# Nanobody design against a Lachnospiraceae BIG2 domain-containing protein

Target, a BIG2 domain-containing protein from a Lachnospiraceae bacterium: MKKYAALLVLSLALAGCGKETDYVKSMELDEKNITVETDDIEDVEVRVEIVGNASREVTAVSSDPSLVSVEAWEDDEEPGLSYVDLETFEGTGEAEVTITSVGKDKNDREITEKVKVTVVDTPLEDDEDEAE

Starting nanobody (VHH): EVQLVESGGGLVQAGGFLRLSCELRGSRSSALSVAWFRQAPGKEREFVAGMRGSTEYAEFVKGRFTISRDNAKSTVYLQMSSLKPEDTAIYFCARLRPGGIFTPGDSAHYWGRGTQVTVSS

Computed backbone of the complex, before any changes:
């Protein structure tokens, strides 16, 4: 009994070591669809939750950088908060921004999210003063 | 419409302190990728300090100025200490564009109207 009890305790200790794995638990965006005027800059907030010592960083890639240019950067005060800046130019249309966690989830996979960015002229100032 | 509003400028004696504020208004986001520039009479606008994930400082202000951010207020601050007459200038904040470098003309999407800082000897 004493020998088997010692083996069970050792097995439980080994199982406990597994809970110290580092991974990204979740990545959440405040917007997945955004409309931005031409010649403007806006952003999307991204919140990353981690377990252990995983990276909280994200990357961002635009499907059409000439339409929408992007850059991700981390807030220096709120851990896990990042911003994805979106800069628009003269063109109108749609682009897809793919946001990807630098850290892996517990299945050793990147978490990806997509933002649909619609770039419009500002006809509201020419046609309708209050409409967006 | 996005606006940057500077405040906190004024007249101060050499060795003194000022805290400038730059508030972002009209954006749906509180995110602040911002830099401070200054322009003295007869001189070109030059970089002072910037904030994009991390902070950067021009060499001439190292150790005297500190940039910080309060996201809840959509505001970036420039804490200026040990002020010198050479710091006399109009101070502008600028909303940085993605991938922008800290140079005048190419780094910013929006500019504030500026706030005057005058340091008397």
């Amino acid at each position: 009994m004493k020998k088997y009890a010692a083996l069970l305790v050792l097995s439980l200790a080994l199982a406990g070591c597994g809970k110290e794995t580092d991974y990204v638990k979740s990545m959440e965006l405040d917007e997945k669809n955004i409309t931005v005027e031409t010649d403007d800059i806006e952003d999307v907030e991204v919140r990353v939750e981690i377990v252990g010592n995983a990276s909280r960083e994200v990357t961002a890639v635009s499907s059409d950088p000439s339409l929408v240019s992007v850059e991700a950067w981390e807030d220096d005060e709120e851990p896990g908060l990042s911003y994805v800046d979106l800069e628009t130019f003269e063109g109108t249309g749609e682009a897809e921004v793919t946001i990807t966690s630098v850290g892996k989830d517990k299945n050793d996979r990147e978490i990806t999210e997509k933002v649909k960015v619609t770039v419009v002229d500002t006809p509201l100032e020419d046609d309708e003063d209050e409409a967006e | 419409e996005v606006q940057l509003v500077e405040s906190g400028g004024g007249l101060v004696q050499a060795g003194g302190f000022l805290r400038l504020s730059c508030e972002l208004r009209g954006s749906r986001s509180s995110a602040l990728s911002v830099a401070w520039f200054r322009q003295a009479p007869g001189k070109e606008r030059e970089f002072v300090a910037g904030m994009r994930g991390s902070t950067e400082y021009a060499e001439f202000v190292k150790g005297r100025f500190t940039i910080s951010r309060d996201n809840a207020k959509s505001t970036v601050y420039l804490q200026m200490s040990s002020l010198k007459p050479e710091d006399t200038a109009i101070y502008f904040c600028a909303r940085l564009r993605p991938g922008g470098i800290f140079t005048p003309g190419d780094s910013a999407h929006y500019w504030g109207r500026g706030t005057q800082v005058t340091v008397s000897s």

The site is an acidic stretch of strands and loops, with nonpolar footholds at target I41, V70, W73 and Y83. The nanobody meets it with all three CDRs and part of its framework. Every structure and binding outcome here comes from computation rather than experiment.

Numbering is sequential along each chain, not by an antibody scheme. Residues belong to the nanobody unless labelled as the target's. Each design is built on, and compared with, the parent sequence, meaning the best one up to that point.

## The CDR1 and CDR3 contacts

R28M replaces a CDR1 arginine that forms a salt bridge with target D30, packs against target I34 and E42, and hydrogen-bonds to the target D43 backbone. Predicted affinity worsens sharply. The variant cannot be placed on the target with confidence, so its contacts are unknown. Methionine is long but lacks arginine's charge and hydrogen-bond donors, which this acidic patch probably needs.

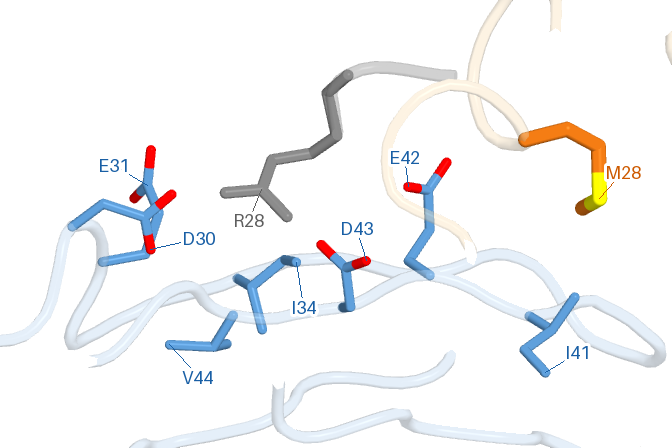
R28M laid onto the parent's pose near target D30, I34, E42 and D43, with the old side chain gray, the new one orange and target residues blue. Throughout, dashed lines are the polar contacts of just the one model drawn; the text counts only contacts that most of the models share.

P98V and H109L come together in CDR3. P98 rests on target I41, V70, D85 and E87, while H109 lies against target D39, D40, I41 and E87 with several hydrogen bonds. This is probably a better binder, and it becomes the parent sequence. V98 packs along target S69, V70, E71, D85 and E87 and adds a backbone hydrogen bond to the last, plausibly because valine has the amide hydrogen that proline lacks. L109 simply packs on target D40 and I41. This design alone cannot apportion the gain.

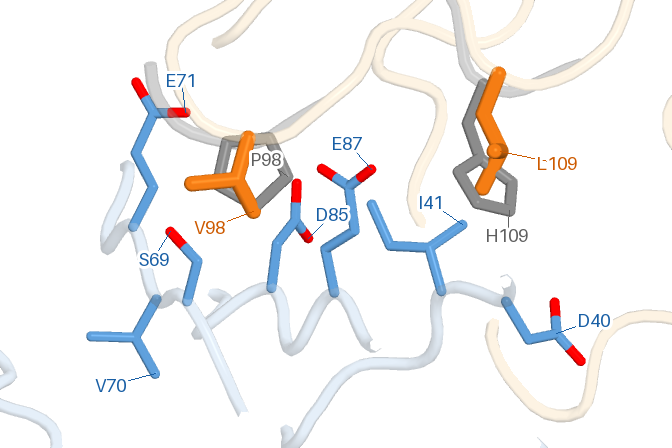
P98V and H109L with target D40, I41, S69, V70, E71, D85 and E87.

## CDR2 and the target W73 patch

G53D adds an acid where CDR2 only grazes target W73, E74 and D76. The model says it weakens the interface. D53 does pack on target W73, but a side chain may fit poorly here, and a negative one risks repulsion from the nearby acids.

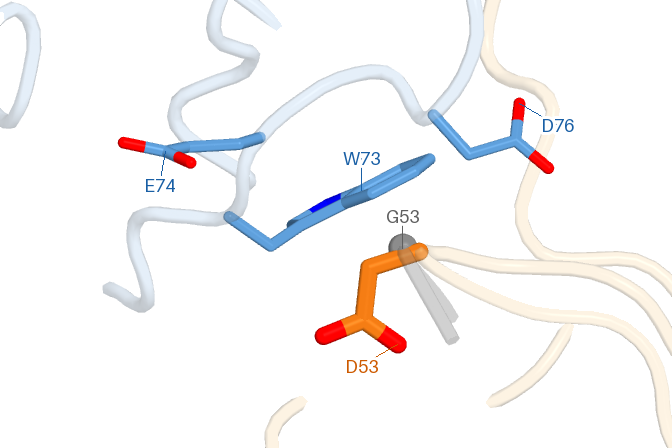
G53D beside target W73, E74 and D76.

R52G is paired with F102L. R52 packs on target E71 and W73 and forms a salt bridge with the glutamate, whereas F102 in CDR3 has no lasting contact. Predicted recognition of the target is poorer. G52 hardly reaches target W73, L102 stays clear, and the salt bridges from R28 to target D30 and R69 to target D75 disappear. The missing arginine is the likelier cause, though the pair does not isolate it.

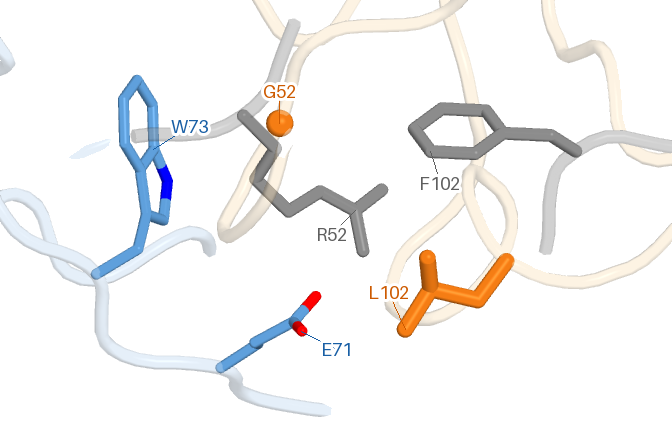
R52G and F102L, with target E71 and W73.

## The flanks of CDR1 and CDR3

A108Y enlarges a CDR3 residue that makes no steady contact. With it in place, predicted binding rises, and the substitution joins the parent sequence. Y108 does not engage the target either. S27 and the S29 backbone gain hydrogen bonds to target E42, while R28 loses its bonds to target D30 and D43, and R95 its salt bridge to target D85. These shifts do not clearly explain the gain, which may be indirect.

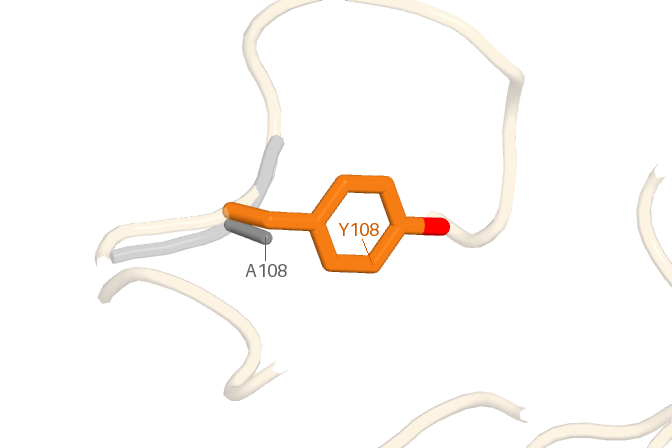
A108Y, with no target residue close enough to draw.

G26K puts a positive charge at a CDR1 position with no stable contact. Predicted affinity is maintained, and the parent keeps glycine. K26 only brushes target D126, although R28 recovers its bonds to target D30 and D43. A charge without a firm partner seems to add little.

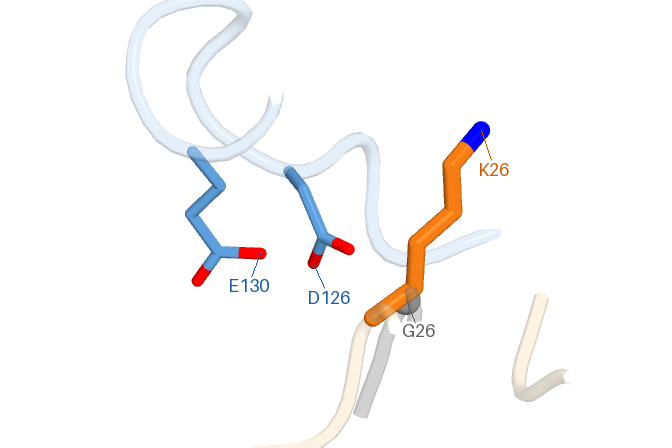
G26K with target D126 and E130.

S27F and L109A alter a serine that hydrogen-bonds to target E42 and a leucine that packs on target D40 and I41. The result is probably a much worse binder. F27 merely skims target I41 and E42, A109 keeps only target I41, and the S29 backbone lets go of target E42. Lost hydrogen bonding, reduced packing or both could be responsible.

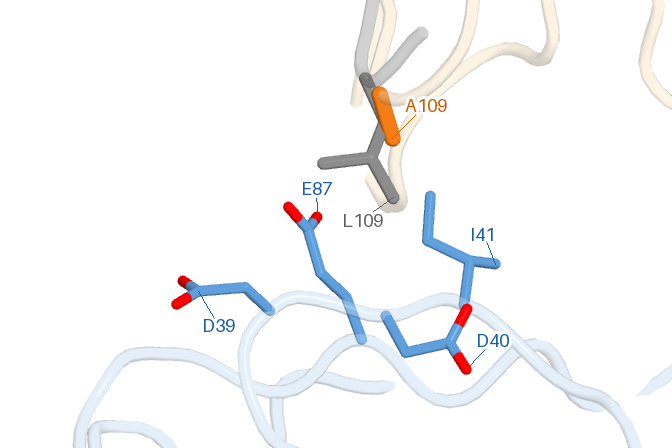
L109A with target D39, D40, I41 and E87.

G53Y and L109M change the glycine at the edge of target W73 and the same leucine on target D40 and I41. The model predicts a weaker interface. Y53 packs on target W73 and hydrogen-bonds to target E71, and M109 trades target D40 for E87. Elsewhere, the bonds from S27 to target E42, S30 to target E45 and R69 to target D75 are lost. The new side chains may displace their neighbours, but neither can be blamed alone.

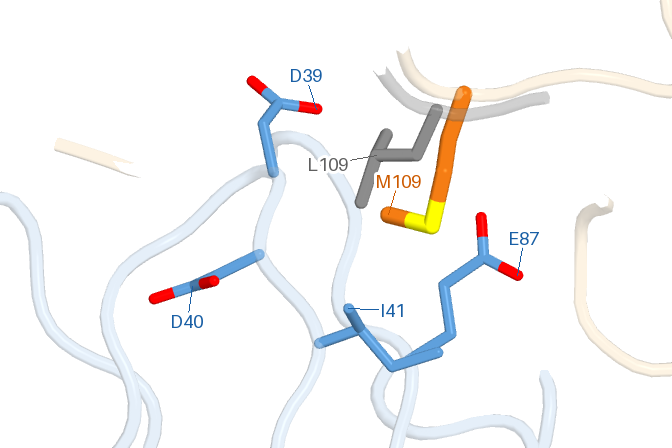
L109M with target D39, D40, I41 and E87.

## Around target I41

S29Q lengthens a CDR1 serine that hydrogen-bonds to target E42 and the target D43 backbone. Recognition is predicted to be better, and Q29 is carried forward. It keeps the backbone hydrogen bond to target E42, packs on target I41 and E42, and reaches the target I41 backbone with another hydrogen bond. S30 also settles against target E45 and Y83, and R95 regains its salt bridge to target D85. Glutamine likely suits this spot by combining length for packing with a polar tip.

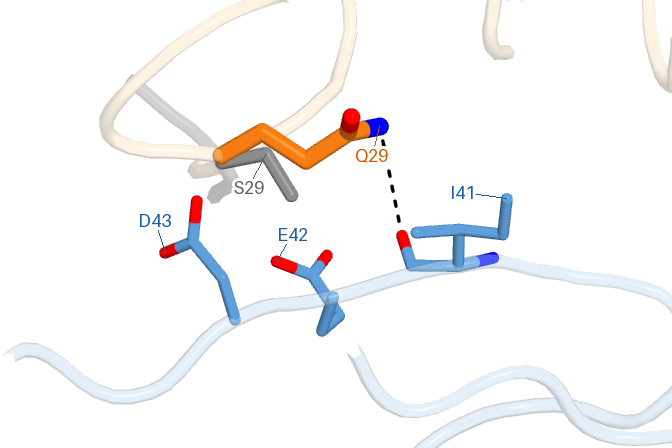
S29Q against target I41, E42 and D43.

L109H restores the original histidine in place of the leucine on target D40 and I41. With histidine back, computed binding falls. H109 actually touches more, adding packing and hydrogen bonds at target D39 and E87. Those bonds may not repay the cost of removing water from polar groups, while leucine covers target I41 without that cost.

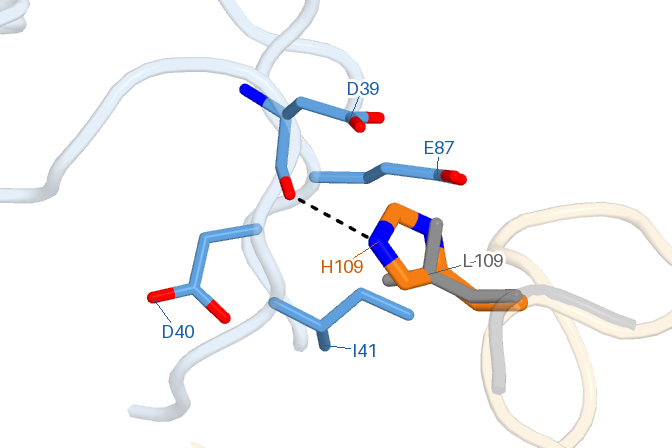
L109H with target D39, D40, I41 and E87.

## CDR3 position 101 and the target W73 patch

I101G strips a CDR3 side chain that has no regular target contact. Modelled affinity holds, and the parent is unchanged. G101 is likewise out of contact. R52 and V98 gain packing on target E71 as R69 loses its salt bridges to target D75 and D76, and these shifts may offset each other.

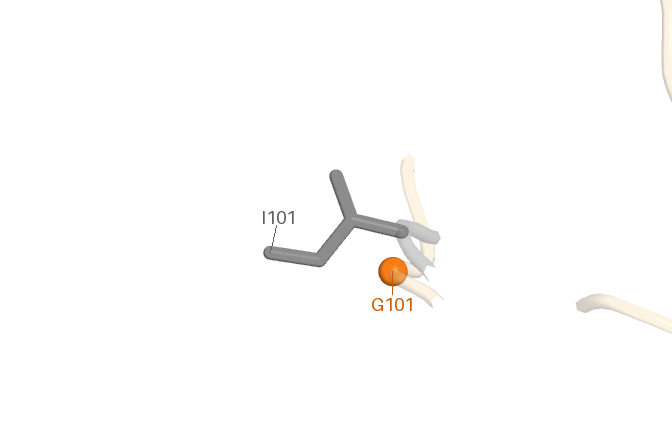
I101G, with no target residue near enough to show.

S33I replaces a CDR1 serine lying just at the edge of target W73 and D85. The change is probably neutral and is not kept. I33 packs on target W73, but R52 loses its hold on that ring and R69 its salt bridge to target D75, suggesting an exchange of contacts with no net benefit.

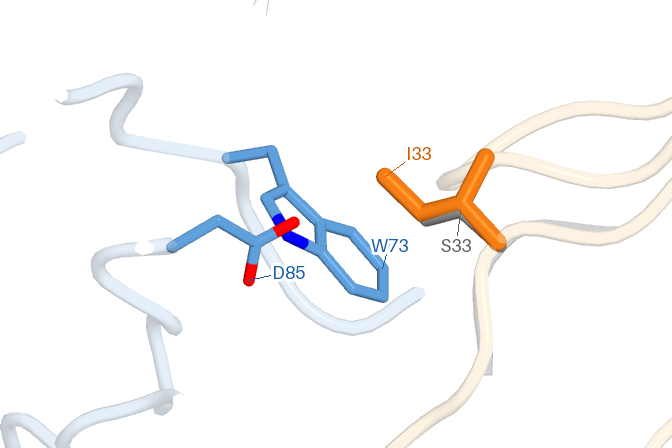
S33I near target W73 and D85.

S33P puts proline at that same lightly touching position. The model leaves the interface about as strong, so serine stays. P33 also packs on target W73, while S30 loses target Y83. Extra nonpolar contact from position 33 appears to be tolerated without being rewarded.

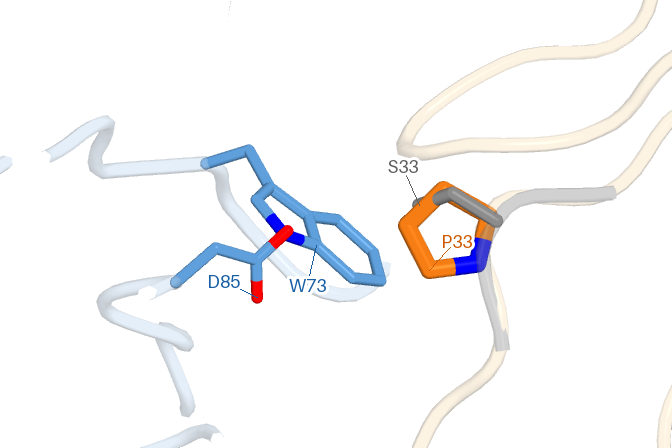
S33P near target W73 and D85.

R52G, now alone, removes the arginine that pairs with target E71 and lies on target W73. Predicted recognition is poorer in this variant. G52 makes no lasting contact, and R69 again loses target D75. The substitution is therefore unfavorable without F102L, probably because arginine supplies both a countercharge and a surface for the tryptophan ring.

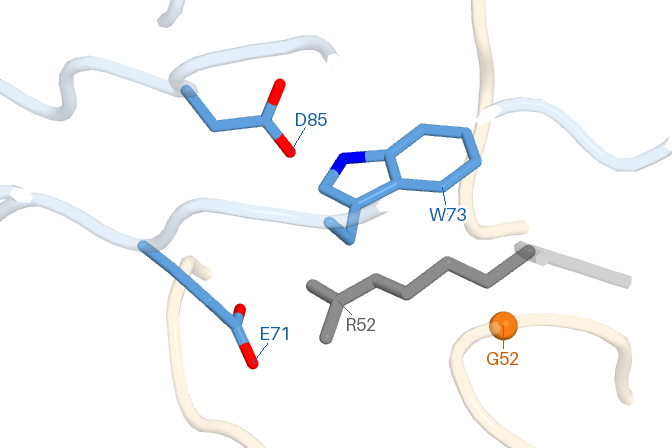
R52G with target E71, W73 and D85.

## Positions 29 and 109 beside target I41

G105S and L109H combine a change at a non-contacting CDR3 glycine with replacement of the leucine on target D40 and I41. With both in place, predicted binding drops. S105 stays off the target, and H109 again hydrogen-bonds to target D39 and E87. The outcome matches L109H alone, so nothing suggests that serine compensates.

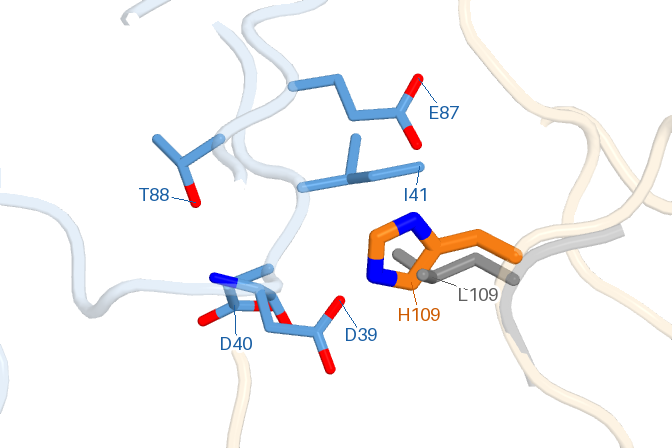
L109H with target D39, D40, I41, E87 and T88.

Q29I replaces the glutamine that packs on and hydrogen-bonds to target I41 and E42. Expected affinity worsens greatly. I29 packs on target I41, E42 and D43 but makes no hydrogen bonds, and S30 loses target Y83. Serine and glutamine both bond to this strand's backbone, so a purely nonpolar, branched side chain likely leaves its polar groups unsatisfied.

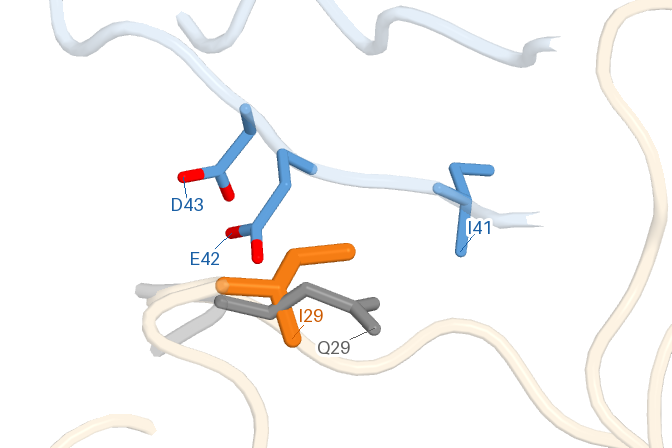
Q29I against target I41, E42 and D43.

L109F exchanges the leucine on target D40 and I41 for an aromatic ring. This is probably a worse binder. F109 spreads onto target D39 and E87, and R28 gains a salt bridge to target E42. Like histidine, the ring may cover acidic groups that are better left in water.

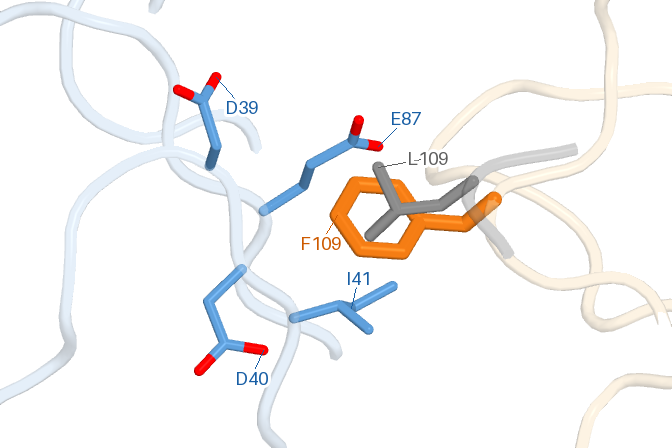
L109F with target D39, D40, I41 and E87.

## What the target wants

The best design carries S29Q, P98V, A108Y and H109L. It is predicted to bind far better than the starting nanobody, with a confidently modelled interface.

Its sequence: EVQLVESGGGLVQAGGFLRLSCELRGSRQSALSVAWFRQAPGKEREFVAGMRGSTEYAEFVKGRFTISRDNAKSTVYLQMSSLKPEDTAIYFCARLRVGGIFTPGDSYLYWGRGTQVTVSS

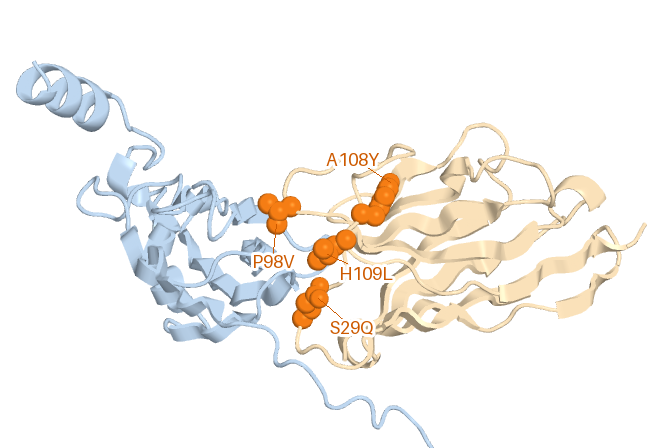
The whole final complex, with the target pale blue, the nanobody pale orange and side chains that differ from the start as orange spheres.

The predictions favor arginines facing the target's acids: R28 at target E31 (D30 in some designs) and R52 at target E71 and W73. R69, R95 and R97 also form salt bridges, with target D75 and D76, D85 and E87 respectively, though none was substituted.

Along target I41 to E45, they favor hydrogen bonding from CDR1, with a long, polar glutamine at 29 supported by S30 and the A31 backbone. In CDR3 they favor a medium aliphatic leucine at 109 over target I41. Valine at 98, backbone-bonded to target E87, belongs to the favored design but was never tested alone, and tyrosine at 108 helps without a direct contact. The substitutions tried at 26, 33 and 101 make little difference.

The predictions argue against removing R28 or R52, placing isoleucine at 29, or putting histidine or phenylalanine at 109, even though those rings touch more of the target. Position 53 is best left as glycine, and above all not made acidic beside target E74 and D76.